# A minibinder against a Micromonospora antibiotic biosynthesis monooxygenase

The binder covered a stretch of the monooxygenase's β-sheet, along with the neighboring helices and loops. Aromatic and aliphatic side chains lined the middle of this surface, with polar and charged groups around its rim. All structures and binding effects described here, however believable, were computed and not measured.

Target sequence: MRQTTVIRYTTRPEVADENAKLVEDVFAELAQTRPAGLHYATFRLGDGTEFMHVLVAEEGSTALTDTAAFQRFQEGIRSRCAAPPQFEQATVVGSYGFGDI

Starting binder, 83 residues: SFEISEELLRALVEAFESFKEDPSRGNLERVRAVLREIAEKASPDDRRFVEAFLRVLDVPDSEIERLARNRIILSFILGLFVN

Predicted structure:
């Protein structure tokens, strides 16, 4: 079964570009490893300090968490956050152009 | 990263691993108990984060297995403690 997760957070302004670069590195690694069963996009919102991760993965999947660049993105994330992240488990109501989700 | 003792961090990691391996109300409550102890000893700013995590982990029995299988949520929460 698949799980859809939405994670939203705001960084301190002075580290927003750093956060974005760390996320870019995650997608660069995923483009090479191409793990199955992971659909993932990250959006930079508002004035550039808010980030939203949308992830659809199989239950129990470790594909993202095994990605070295994701582990590096997680290093120091507490200090980059201006406030606690928001986590939501979601249901896909519809999708187009995001693979078979 | 959070300023927490190495002993509390180790307890948290162990509780998360036990919960992932055996997704039960008892093991979820062990994770939550360690988080509450962390919150009690945390700075006001860190406490806000831990209290938010406690809310994310406040699920009915019917959702426990699904939560334990969401490696992304669990890793993201733990990742905020591990530096």
């Amino acid at each position: 079964m698949r799980q859809t997760t939405v994670i939203r957070y705001t960084t301190r302004p002075e580290v927003a570009d750093e956060n974005a670069k760390l996320v870019e590195d995650v997608f660069a690694e995923l483009a090479q490893t191409r793990p199955a069963g992971l659909h993932y996009a990250t959006f930079r919102l508002g004035d550039g300090t808010e980030f939203m991760h949308v992830l659809v993965a199989e239950e129990g999947s470790t594909a993202l968490t095994d990605t070295a660049a994701f582990q590096r993105f997680q290093e120091g994330i507490r200090s980059r956050c201006a406030a606690p992240p928001q986590f939501e488990q979601a249901t896909v109501v519809g999708s187009y152009g995001f693979g078979d989700i | 990263s959070f300023e927490i003792s190495e002993e509390l961090l180790r307890a948290l990691v162990e509780a998360f691993e036990s919960f992932k391996e055996d997704p039960s109300r008892g093991n979820l409550e062990r994770v939550r108990a360690v988080l509450r102890e962390i919150a009690e000893k945390a700075s006001p700013d860190d406490r806000r984060f831990v209290e938010a995590f406690l809310r994310v982990l406040d699920v009915p029995d019917s959702e426990i297995e699904r939560l334990a299988r969401n490696r992304i949520i669990l890793s993201f929460i733990l990742g905020l403690f591990v530096n």

Mutations always refer to the binder. Each variant was built on the current lead, initially the starting design, and compared with it.

## Helix 3 and its neighbors

The first variant was F49W+V56I+R66Y. Binder Phe49 lay against target Arg78, Cys81 and Ala83 to Pro85, Val56 touched target Phe87, and Arg66 met target Gln3 and formed a salt bridge with Glu59. The combination was predicted to diminish binding. Trp49 and Ile56 kept the same partners, but Tyr66 lacked the salt bridge and binder Phe53 left target Phe87, possibly displaced by its bulkier neighbors.

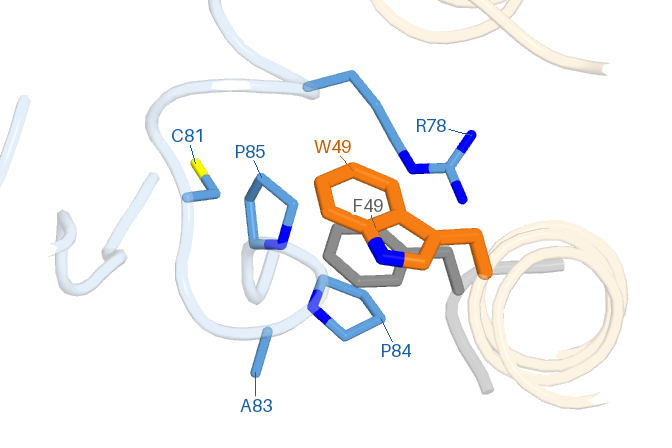
F49W beside target Arg78, Cys81 and Pro84, with the old side chain gray, the new one orange and target residues blue. Each close-up shows one of several predicted models, with close polar atoms joined by dashes; the description keeps to bonds found in a majority of the models.

F49Q+F76L+I77H replaced Phe49 together with binder Phe76, which sat among target Ile7, Tyr9, Phe73, Ile77 and Phe87, and binder Ile77, which touched target Phe87. Predicted binding was greatly diminished. Gln49 reached only target Pro84, Leu76 only Ile7 and Phe87, and His77 stayed by Phe87. Smaller or more polar side chains probably covered this greasy surface poorly.

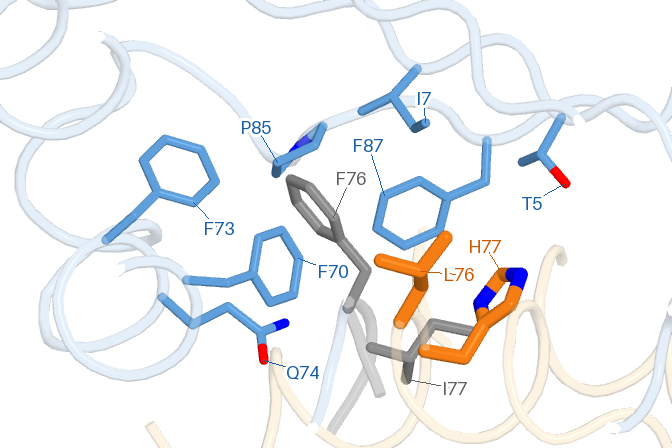
F76L and I77H near target Ile7, Phe73 and Phe87.

In D45Y+D46E+R48S, the outgoing Asp45 grazed target Arg78, Asp46 formed a salt bridge with it, and Arg48 rested on target Pro84. This variant was predicted to diminish binding sharply. Tyr45 hydrogen-bonded to the target Cys81 backbone, but Glu46 held no lasting contact and Ser48 hardly reached Pro84. The lost charge pair and thinner proline cover may both have mattered.

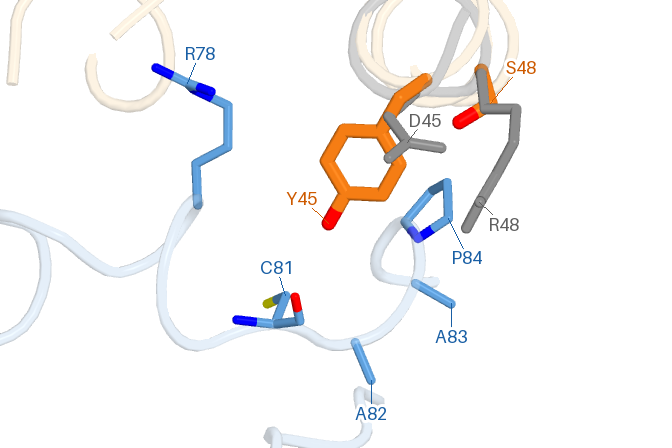
R48S and D45Y near target Arg78, Cys81 and Pro84.

## Behind the interface

L12V shortened a helix 1 leucine that had no lasting target contact. Predicted binding was essentially unchanged, and the lead stayed. Valine also kept clear of the target, which probably explained the indifference.

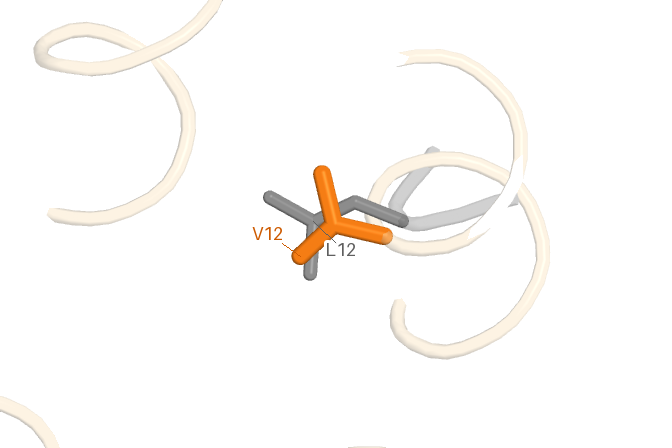
L12V, with no target residue close enough to be drawn.

## Helix 5 and the loop before it

F76Y+I77A+L80Q changed binder Phe76 in the central hydrophobic patch, Ile77 beside target Phe87, and Leu80, which touched target Ile77, Arg78 and Pro85. The model predicted diminished binding. Tyr76 lost target Tyr9, Ala77 had no stable partner, and Gln80 kept only Pro85, suggesting that too little nonpolar surface was buried.

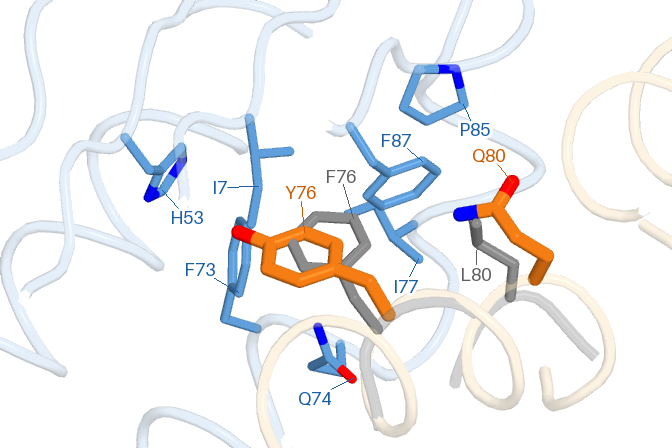
F76Y and L80Q near target Ile7, Phe73, Ile77 and Pro85.

Next came L57F+I72L+F76W. Binder Leu57 had no persistent target contact, Ile72 touched target Leu55 and Leu64, and Phe76 occupied the central patch. The set was predicted to boost binding and became the current lead. Leu72 gave up target Leu64 but reached Thr5, Ile7 and Phe70, Trp76 added target Pro85, and Phe57 remained out of contact. Fuller hydrophobic packing was a plausible cause, though no single mutation could be credited.

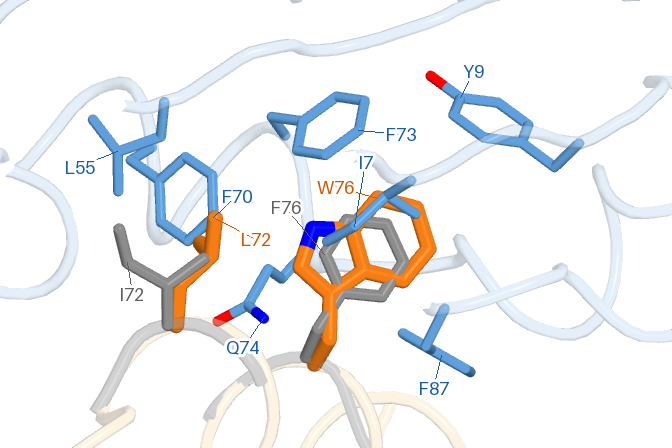
F76W and I72L among target Ile7, Tyr9, Leu55, Phe70 and Phe87.

I77K put a charge in place of the binder isoleucine touching target Phe87. Binding was predicted to diminish severely. Lys77 still met the ring, but binder Phe53 and Val56 lost it, and a salt bridge from Asp45 to target Arg78 disappeared. The charge probably disrupted the nonpolar cluster around Phe87.

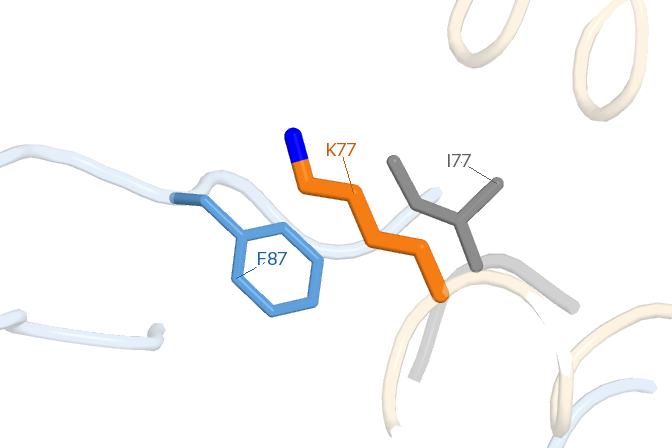
I77K beside target Phe87.

N70L replaced a binder loop asparagine that touched target Gln3 and hydrogen-bonded to Thr5 and Gln89. It was predicted to diminish binding. Leu70 lay against both glutamines without hydrogen bonds, and binder Arg66 lost its bonds to target Gln3 and Glu59. This polar edge of the sheet apparently suited an amide better than a hydrocarbon of similar size.

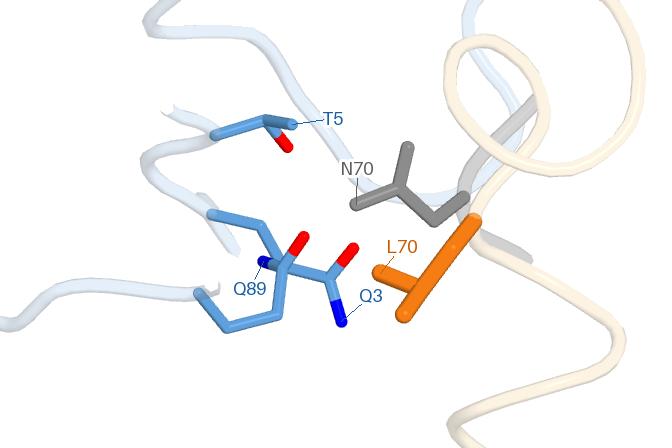
N70L beside target Gln3, Thr5 and Gln89.

L80M exchanged the binder leucine lying against target Ile77, Arg78 and Pro85. A predicted boost in binding made this the current lead. Met80 kept the same partners, while binder Trp76 traded target Ile77 and Pro85 for His53 and Phe70. The flexible, unbranched methionine may have fitted more comfortably, although the contacts offered no clear explanation.

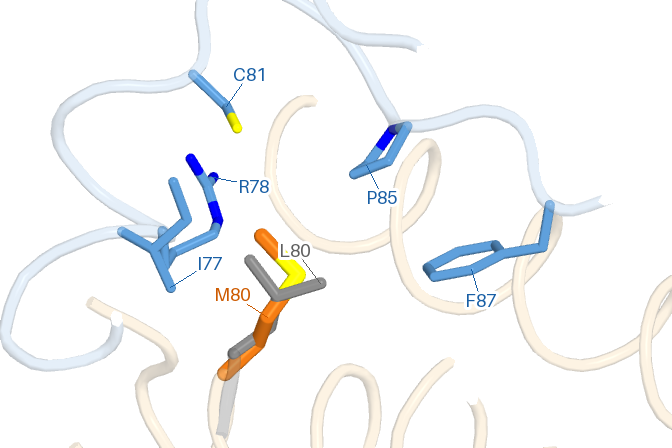
L80M near target Ile77, Arg78 and Pro85.

R71Y+M80W introduced rings at that methionine and at binder Arg71, which ran along target Gly60, Ser61 and Thr62. Together they were predicted to diminish binding. Tyr71 lost target Ser61. Trp80 gained target Cys81 and a backbone hydrogen bond to Arg78, but binder Phe49 lost both residues, so the indole may have crowded it out.

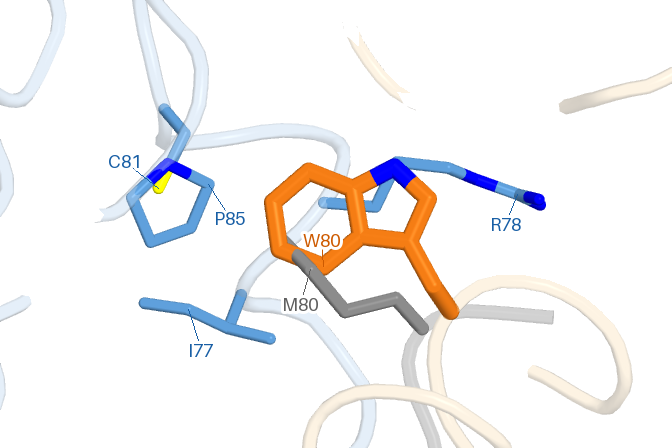
M80W against target Ile77, Arg78, Cys81 and Pro85.

## Around the target's Arg78 and Pro84

F2I+G79A altered binder Phe2, which leaned on target Arg78, and Gly79, which had no regular partner. The pair was predicted to boost binding and was carried forward as the current lead. Ile2 kept Arg78, Ala79 gained target Gln74, and binder Trp76 returned to target Ile77 and Pro85. Alanine may have filled a gap and steadied helix 5, but its effect was not separated from that of Ile2.

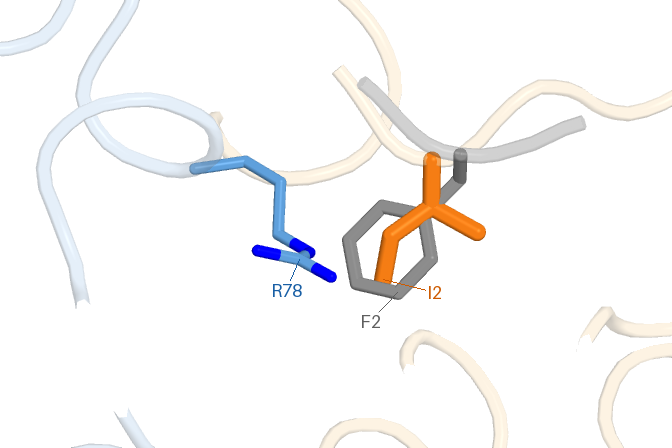
F2I beside target Arg78.

D45H+F53W replaced binder Asp45, now only brushing target Arg78, and Phe53, which touched target Phe87. Predicted binding diminished steeply. His45 hydrogen-bonded to Arg78 and Trp53 stayed on Phe87, but binder Val56 lost that ring. Crowding there, or removal of a negative charge near the arginine, could have been responsible.

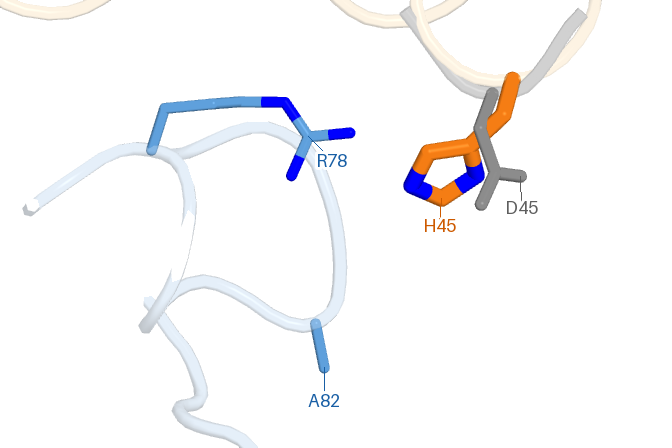
D45H near target Arg78 and Ala82.

R48K swapped the binder arginine resting on target Pro84. Binding was predicted to stay about level, so the lead was retained. Lys48 only skimmed the proline, suggesting that close contact from this position was dispensable.

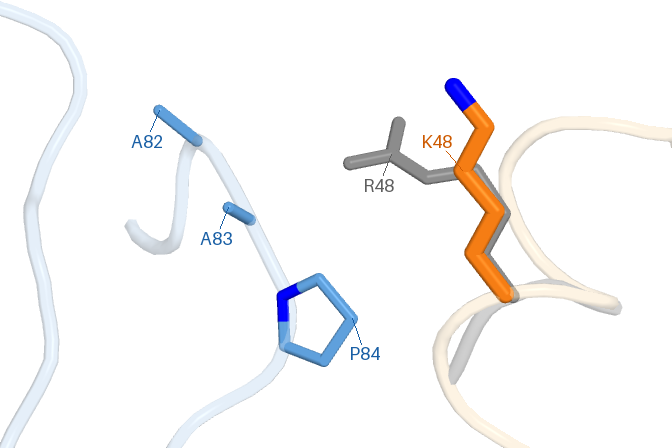
R48K near target Ala82, Ala83 and Pro84.

## The central patch and the rim

W76F reverted the binder tryptophan, which touched target Ile7, Tyr9, Phe73, Ile77, Pro85 and Phe87. The prediction showed no appreciable change in binding, and Trp76 stayed. Phenylalanine kept all these partners except Pro85. Either ring seemed sufficient, hinting that the earlier gain from L57F+I72L+F76W owed more to the other mutations.

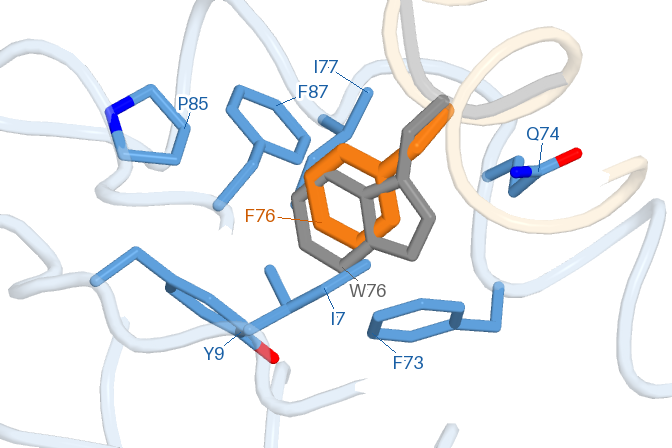
W76F among target Ile7, Tyr9, Phe73, Pro85 and Phe87.

A68G+W76F paired that reversion with a change at binder Ala68, a helix 4 residue without lasting target contact. Predicted binding held steady, as did the lead. Gly68 made no contact and Phe76 again missed target Pro85. Binder Arg66 lost its salt bridge to target Glu59, at little apparent cost.

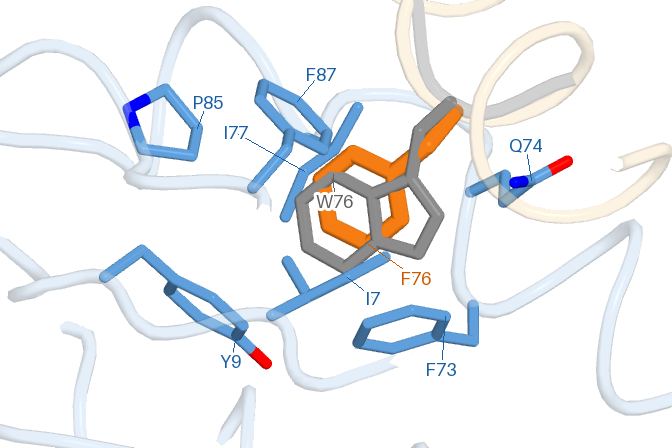
W76F near target Ile7, Phe73, Ile77 and Phe87.

R66T shortened binder Arg66, which paired with target Glu59, hydrogen-bonded to Gln89, and met Gln3 through packing and a backbone hydrogen bond. It was predicted to leave binding much the same and was not adopted. Thr66 kept only the backbone bond. The arginine's other contacts probably added little, as is common for exposed polar interactions that compete with water.

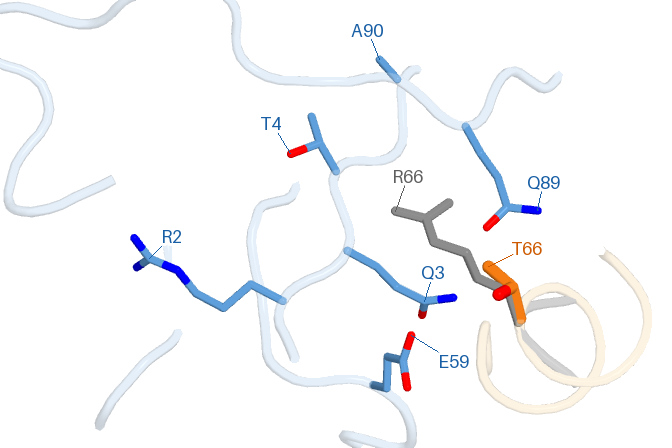
R66T near target Gln3, Glu59 and Gln89.

I2M replaced the binder isoleucine touching target Arg78. Predicted binding scarcely moved, and Ile2 remained. Methionine made the same contact, so either nonpolar chain seemed adequate.

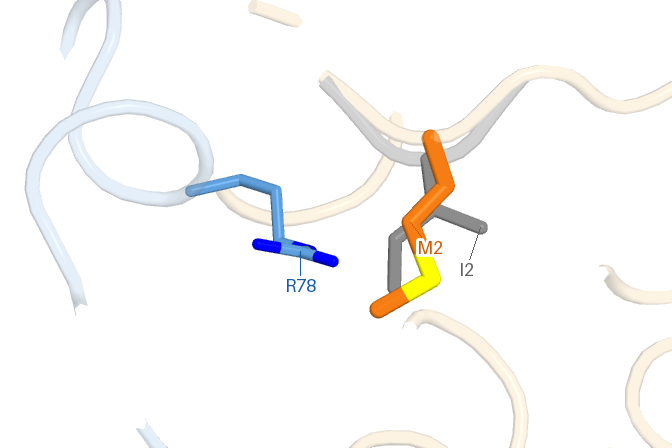
I2M beside target Arg78.

## The resulting complex

The best design overall carried F2I+L57F+I72L+F76W+G79A+L80M. Its interface was modelled with confidence, and its predicted binding was greatly boosted over the start.

Final binder: SIEISEELLRALVEAFESFKEDPSRGNLERVRAVLREIAEKASPDDRRFVEAFLRVFDVPDSEIERLARNRLILSWILAMFVN

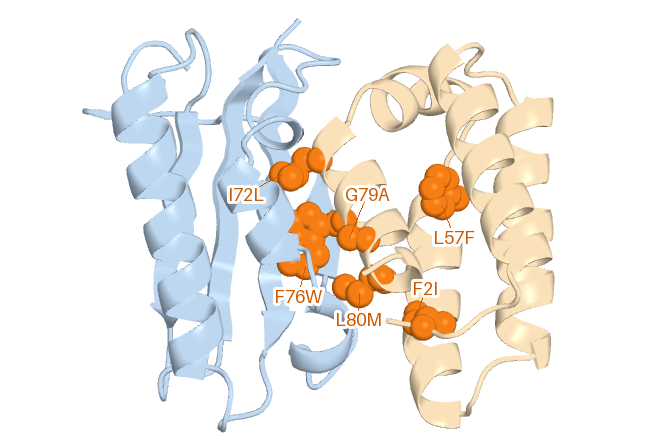
The whole final complex, with the target pale blue, the binder pale orange and side chains that differ from the start shown as orange spheres.

## What the target wanted

The predictions favored a continuous hydrophobic face on binder helices 3 and 5. Phenylalanine or tryptophan at position 76 filled the patch around target Ile7, Tyr9 and Phe73, with Leu72 alongside. Binder Phe53, Val56 and Ile77 enclosed target Phe87, while Phe49 and Met80 covered the stretch from target Arg78 to Pro85. Methionine was preferred to leucine at 80, and Ala79 with Ile2 was a favorable pair.

At the rim, the predictions favored binder Asn70 for hydrogen bonds to target Thr5 and Gln89. Asp46 opposite target Arg78 also looked worth keeping, though it was never changed alone. Binder positions 2, 48 and 66 tolerated methionine, lysine and threonine, respectively.

The clearest things to avoid were lysine at binder position 77 and leucine at 70. Combinations that put smaller or polar residues into the hydrophobic face, or tryptophan at 49, 53 or 80, were also predicted to diminish binding.